Side-chain swaps in a minibinder against RsfS

The binder covers a surface of the ribosomal silencing factor RsfS, from Nitrospirota, made up of a strand face, a neighbouring helical stretch and the loops beside them. Exposed hydrophobic side chains lie there among charged ones. The binder has 65 residues and meets this surface with its N-terminal loop and first two helices.

Target sequence: MSVSESKAKALAVASAILDKKATDVLILHIAKLTSVADYLVIGSGDSERQARAMADHVGDVLTAQGHRPLSTEGASSAKWVVMDFGDVIVHIFQKDIREHYALERLWGDAGQIRLPEERAVKAAPPTRTATRPARTRKRV

Starting binder: QPRRYTGEELAEKMLSHLKEIYEEYGVEGVEFLARVLDRLLRRAGIRSERFEEFMEFLEEEKRKQ

The predicted pose of the binder on its target:
């Protein structure tokens, strides 16, 4: 997979919502499936307040990089916020709502990049052989 | 090599998903998702009569409230 400006933007979005303690952060690479966008970034929060904080932070981070959204929908209730940056579309859900709408199933053919939660980053697995790249083994 | 969805395939995939949500949660449960997906299709220049008919159906169901 080649690095692109859209991928960097998706990673910045994912990092921004992780800064606000998002869970189940998932990046879907849809550029090979359709022209509507290159990436979707999906994350969950526990409350309206947290979801709103995530959306606000994404907006701040991306604006500082010169990227303004084409649209933002759902921010007032913050049960499901959609921020459309054109090539990257952000979905911020309250946890209960996410499972009911199953966007992951809709986009089941997409390549996935799952990001660790902030606490998971600090609990890195033991390194058995520090010289082996992790990507050479198939995952179960 | 992976193949892109045609516009028609994408619209049908989205429509099928919306109908599943509608069946379980009704108009109020599907309305926001339907609007988001409709916007994406329109931005990509994708026209689907079946998708448009479903959007009209949802509007009518909303008016019955």
């Amino acid at each position: 997979m080649s690095v692109s400006e859209s991928k960097a933007k998706a990673l910045a979005v994912a990092s921004a919502i992780l800064d606000k303690k998002a869970t189940d952060v998932l990046i879907l690479h849809i550029a090979k499936l359709t022209s509507v966008a290159d990436y979707l970034v999906i994350g969950s929060g526990d409350s309206e307040r947290q979801a709103r904080a995530m959306a606000d932070h994404v907006g701040d981070v991306l604006t500082a990089q010169g990227h303004r959204p084409l649209s933002t929908e759902g921010a007032s209730s913050a049960k499901w916020v959609v921020m459309d940056f054109g090539d990257v579309i952000v979905h911020i859900f309250q946890k209960d709502i996410r499972e009911h709408y199953a966007l992951e199933r809709l986009w089941g053919d997409a390549g996935q990049i799952r990001l660790p939660e902030e606490r998971a980053v600090k609990a890195a697995p033991p390194t058995r052989t520090a010289t082996r790249p992790a990507r050479t083994r198939k995952r179960v | 090599q992976p193949r892109r969805y045609t516009g028609e395939e994408l619209a049908e995939k989205m429509l099928s998903h919306l109908k599943e949500i509608y069946e379980e949660y009704g108009v109020e449960g599907v309305e926001f998702l339907a609007r988001v997906l409709d916007r994406l299709l329109r931005r990509a220049g994708i026209r689907s009569e079946r998708f448009e008919e479903f959007m009209e159906f949802l509007e009518e169901e909303k008016r019955k409230q």

All structures here are computational predictions, and every effect is calculated from the modelled interface rather than measured. Each design is made from, and compared with, the best so far, called the incumbent.

The first design carries R39L and A44L, both in helix 2. Binder Arg39 hydrogen-bonds to target Ser71 and forms a salt bridge with Asp84, while Ala44 only grazes target Ser35 and Val36. The pair is expected to make a much weaker binder. Leu44 settles against target Val36, but Leu39 makes neither polar link, and several hydrophobic contacts elsewhere disappear. Losing the polar links may matter, though the swaps cannot be separated.

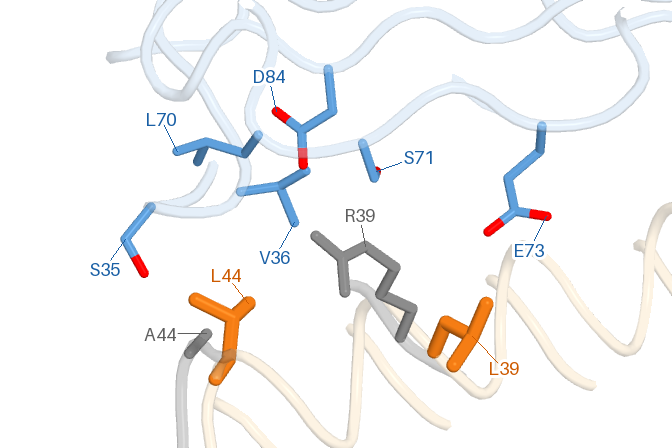
R39L and A44L near target Ser35, Val36, Ser71, Glu73 and Asp84, with old side chains gray, new ones orange and target residues blue. These views use one predicted model apiece and draw its polar contacts as dashes; some don't hold up in repeat predictions, and the text doesn't count them.

Y5K changes the N-terminal loop, where binder Tyr5 lies against target Leu33, shares a backbone hydrogen bond with it, and hydrogen-bonds to Asp109. The swap is predicted to be very harmful. Lys5 holds no lasting contact, which suggests that the ring helps seat this loop.

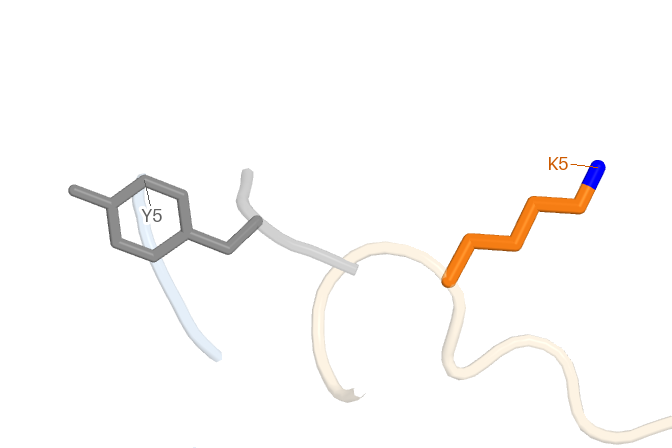
Y5K, with the old binder laid onto the new pose and no target residue close enough to draw.

Next, Y5F comes with R3K, at a binder arginine that only brushes target Lys32 and Leu33. This design is expected to be a weaker binder. Lys3 stays peripheral, and Phe5 keeps the tyrosine's contacts with target Leu33 but loses the bond to Asp109. The missing hydroxyl is a plausible cause, although R3K may contribute.

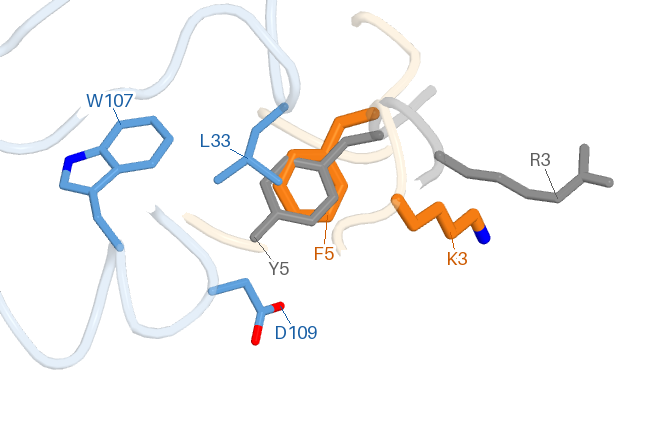
Y5F and R3K, with target Leu33, Trp107 and Asp109.

In helix 1, H17V replaces a histidine that hydrogen-bonds to the backbone of target Tyr101 and rests against Ala102 and Leu106. The prediction is that this is harmful. Val17 retains only the Leu106 contact, probably because it is shorter and has no side-chain group for hydrogen bonding.

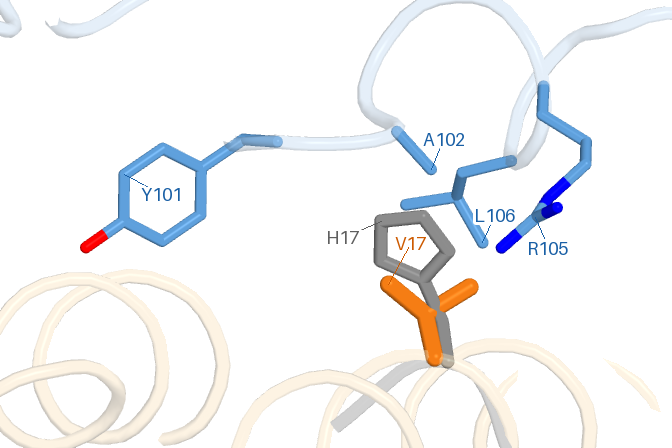
H17V, with target Tyr101, Ala102, Arg105 and Leu106.

L37F alters a helix 2 leucine that touches target Leu106. A stronger binder is expected, and this design becomes the incumbent. Phe37 has the same partner, and binder Pro2 now meets target Leu33. The larger ring may fill the hydrophobic space beside target Leu106 more fully.

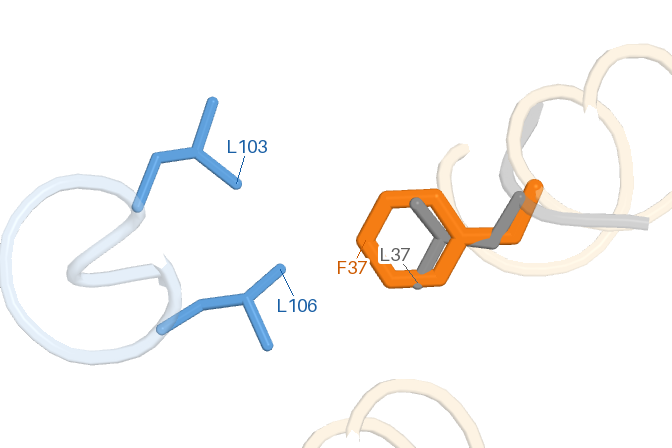
L37F, with target Leu103 and Leu106.

M14V shortens a helix 1 residue that, in the incumbent, only skims target Leu106 and Trp107. The swap is predicted to be harmless, but brings no gain and is not kept. Val14 still grazes Leu106, and small gains and losses elsewhere may offset one another.

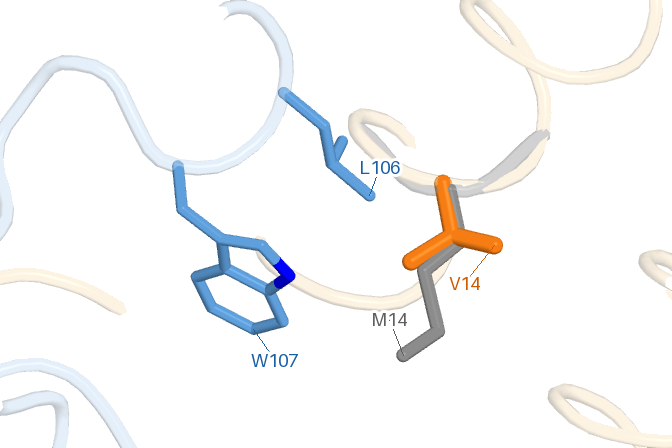
M14V, with target Leu106 and Trp107.

H17W and L40R arrive together. Binder His17 holds its bond to the target Tyr101 backbone, and Leu40 in helix 2 sits against target Val36 and Ile89. The result is expected to be a far weaker binder. The complex cannot be placed with confidence, so its contacts are unknown. Extra bulk at 17 or a charge in the hydrophobic site at 40 could be responsible.

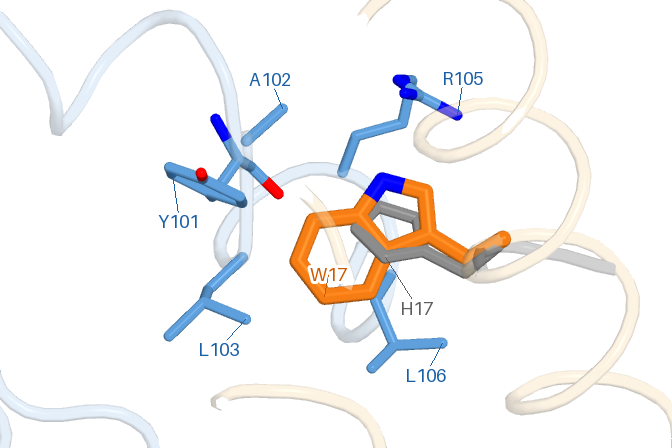
H17W laid onto the earlier design's pose, with target Tyr101, Ala102, Leu103, Arg105 and Leu106.

Another design combines F37V and R43N. Binder Phe37 contacts target Leu106, while Arg43, also in helix 2, forms a salt bridge with target Asp84, hydrogen-bonds to the backbone of target Val36 and leans on Leu70. Together the swaps are predicted to be severely harmful. Again no reliable pose emerges. Both side chains shrink and one loses its charge, so either may be at fault.

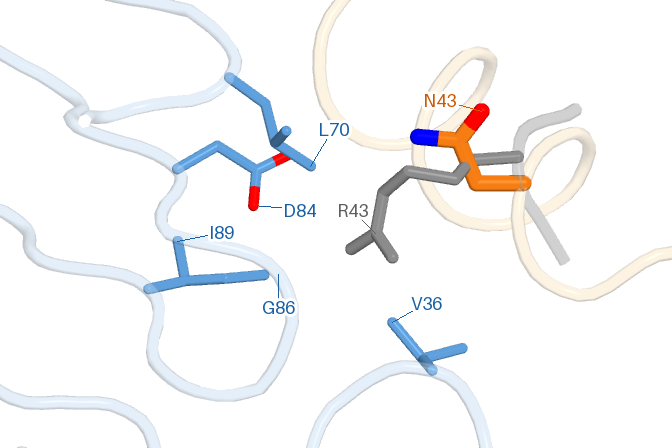
R43N, with target Val36, Leu70, Asp84, Gly86 and Ile89.

G29W is paired with R39H. Binder Gly29, in helix 2, hydrogen-bonds through its backbone to target Tyr101, and Arg39 in this incumbent forms a salt bridge with target Glu73. The design is expected to be neither stronger nor weaker, and the incumbent stays. Trp29 keeps the backbone bond and reaches target Ile97, His100 and Tyr101, while His39 hydrogen-bonds to Asp84. Both swaps may be tolerated, or one may compensate for the other.

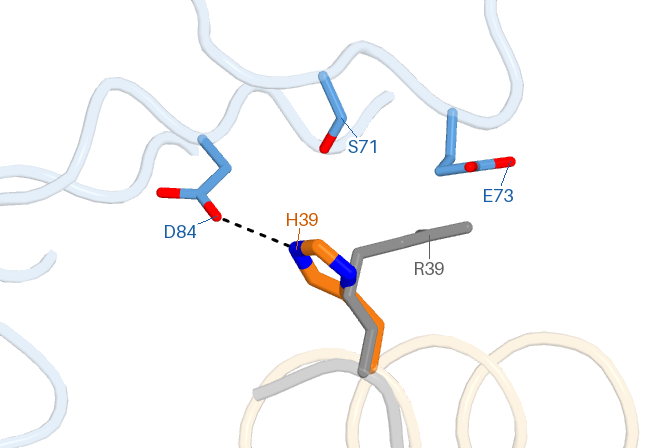
R39H, with target Ser71, Glu73 and Asp84.

E20Q removes the charge from a helix 1 glutamate that forms a salt bridge with target Arg105. This is predicted to be harmless, with no advantage over the incumbent. Gln20 makes no persistent contact, so the bridge seems to add little, as is common for charge pairs exposed to water.

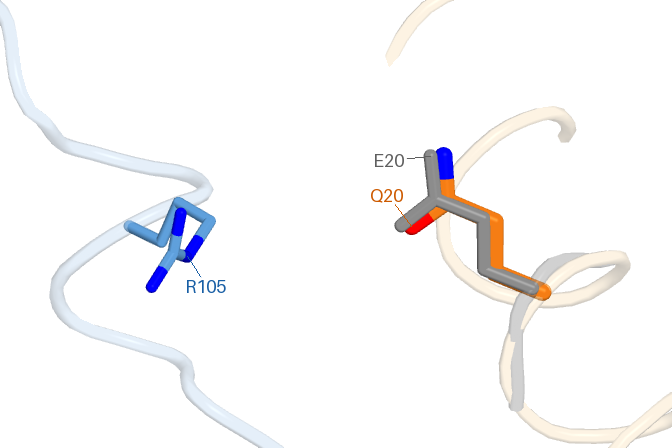
E20Q, with target Arg105.

R43I changes only the binder arginine that links to target Asp84, Leu70 and the Val36 backbone. A much weaker binder is expected. Ile43 scarcely reaches Asp84, and binder Val36 loses touch with target Val82. Arginine's length and positive charge probably secure this end of helix 2.

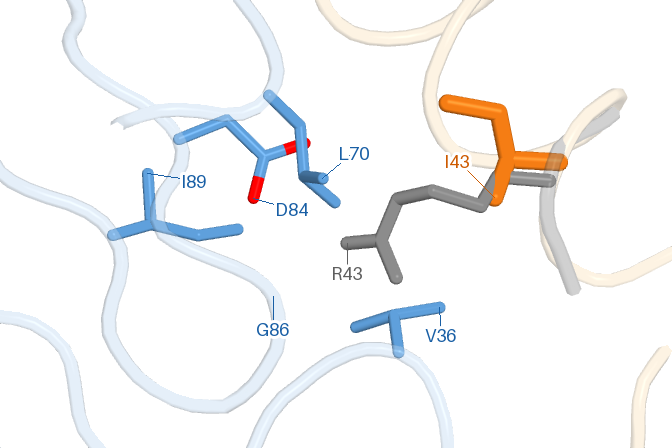
R43I, with target Val36, Leu70, Asp84, Gly86 and Ile89.

F32K and A44S both fall in helix 2. Binder Phe32 lies across target Glu73, Gly74, Trp80 and Val82, while Ala44 lightly touches target Ser35 and Val36. The combination is predicted to be helpful and becomes the incumbent. Lys32 runs along target Trp80 and hydrogen-bonds to its backbone, Ser44 remains marginal, and binder Leu10 gains contact with target Val36. Lysine's hydrocarbon stem and charged tip may suit this partly acidic patch, but neither swap is tested alone.

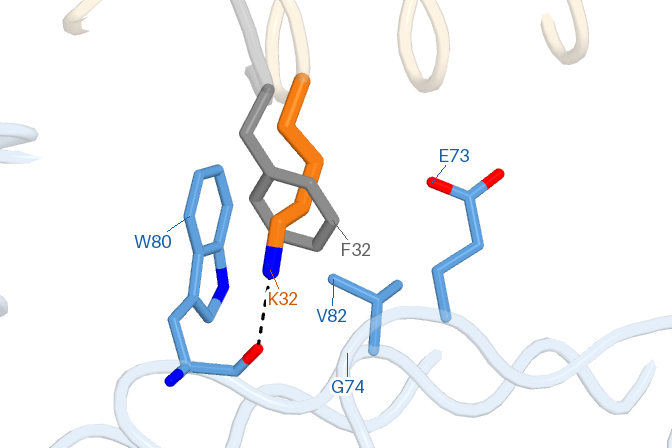
F32K, with target Glu73, Gly74, Trp80 and Val82.

Back in the loop, R3H replaces the arginine that brushes target Lys32 and Leu33. It is predicted to be harmless and is not carried forward. His3 is just as loosely engaged, consistent with a position at the fringe of the interface.

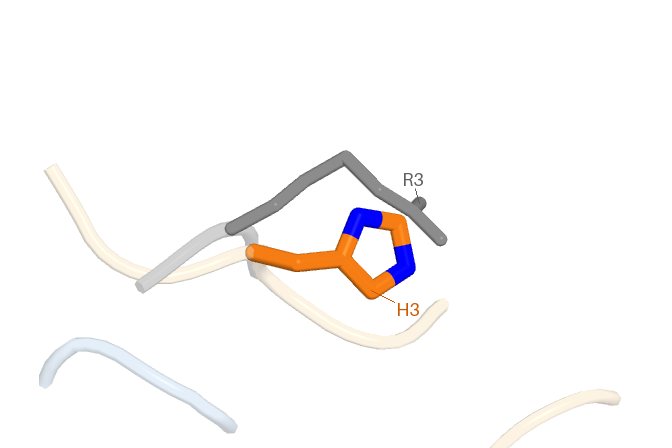
R3H, with no target residue close enough to draw.

M55I sits in helix 3, where the methionine has no regular contact with the target. The design is expected to bind about as well as the incumbent, which stays. Ile55 is likewise out of contact, which probably explains the indifference.

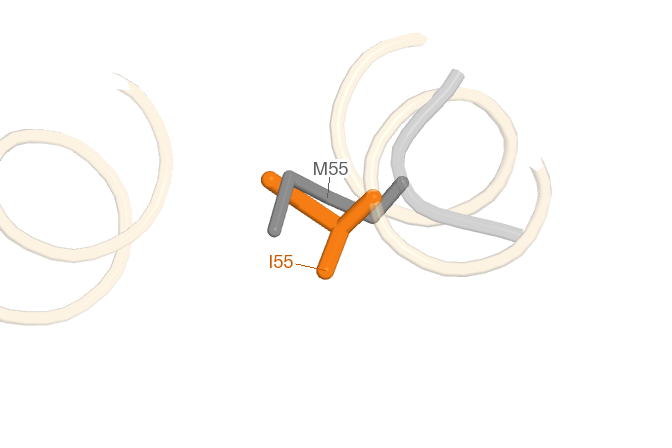
M55I, with no target residue close enough to draw.

H17L puts leucine in place of the binder histidine bonded to the target Tyr101 backbone and nestled against Ala102 and Leu106. The swap is predicted to be strongly harmful. Leu17 makes only glancing contacts, and binder Met14 loses the contact it has with target Trp107 in this incumbent. As with valine, a purely hydrophobic side chain seems unable to replace histidine's fit and hydrogen bond.

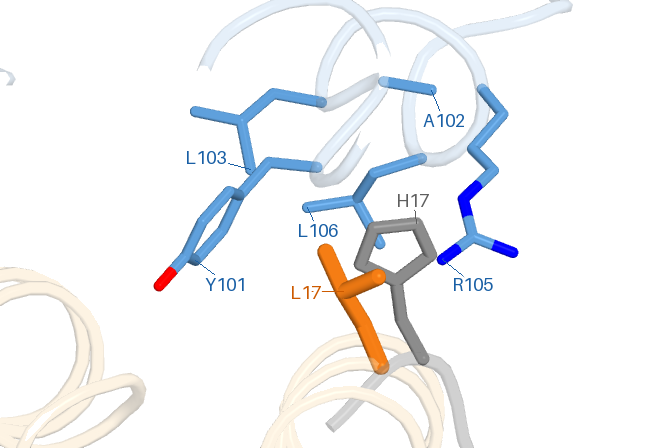
H17L, with target Tyr101, Ala102, Leu103, Arg105 and Leu106.

V36L lengthens the binder's helix 2 valine, which rests on target Val82. This design is expected to be a stronger binder and becomes the incumbent. Leu36 keeps that partner, while binder Leu10 and Arg43 lose their links to target Val36. The contacts do not explain the gain, though leucine may fit more snugly and generally favors a helix more than valine does.

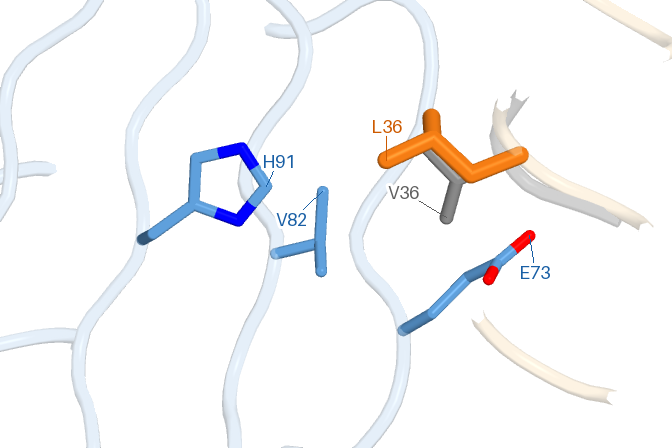
V36L, with target Glu73, Val82 and His91.

The best design overall carries F32K, V36L, L37F and A44S. It has a confidently modelled interface and is expected to be a much stronger binder than the start.

Final binder: QPRRYTGEELAEKMLSHLKEIYEEYGVEGVEKLARLFDRLLRRSGIRSERFEEFMEFLEEEKRKQ

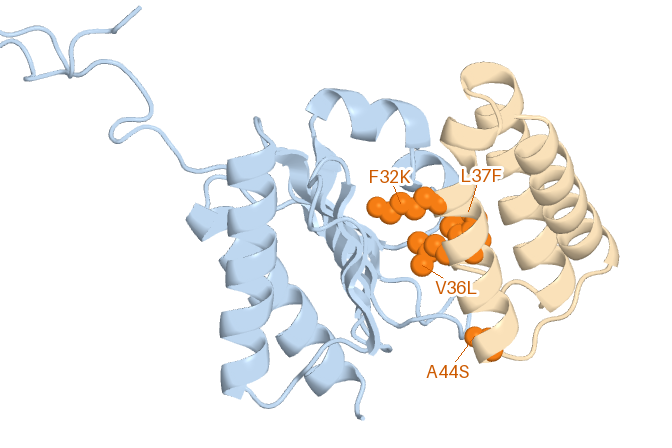
The final complex, with the target pale blue, the binder pale orange and side chains that differ from the start as orange spheres.

Against this target, the predictions favor a hydrophobic centre with a few specific polar anchors. The centre prefers binder Phe37 against target Leu106 and binder Leu36 against target Val82. Binder Leu40 covers target Ile89, and binder Leu10 and Leu33 meet target Trp107 and Trp80 respectively, though these three are never swapped alone. The favored anchors are binder Tyr5, with its ring on target Leu33 and its hydroxyl at Asp109; binder His17, bonded to the target Tyr101 backbone; and binder Arg43, paired with target Asp84. Binder Lys32 beside target Trp80 is favored in company with Ser44, and position 39 probably suits a polar side chain near the target's acidic residues.

Binder positions 3, 14, 20 and 55 tolerate the swaps tried. The predictions argue against lysine at 5 and aliphatic replacements at 17 or 43. With less certainty, because the swaps come in pairs, they also discourage phenylalanine at 5, tryptophan at 17, valine at 37, leucine at 39 or 44, arginine at 40 and asparagine at 43.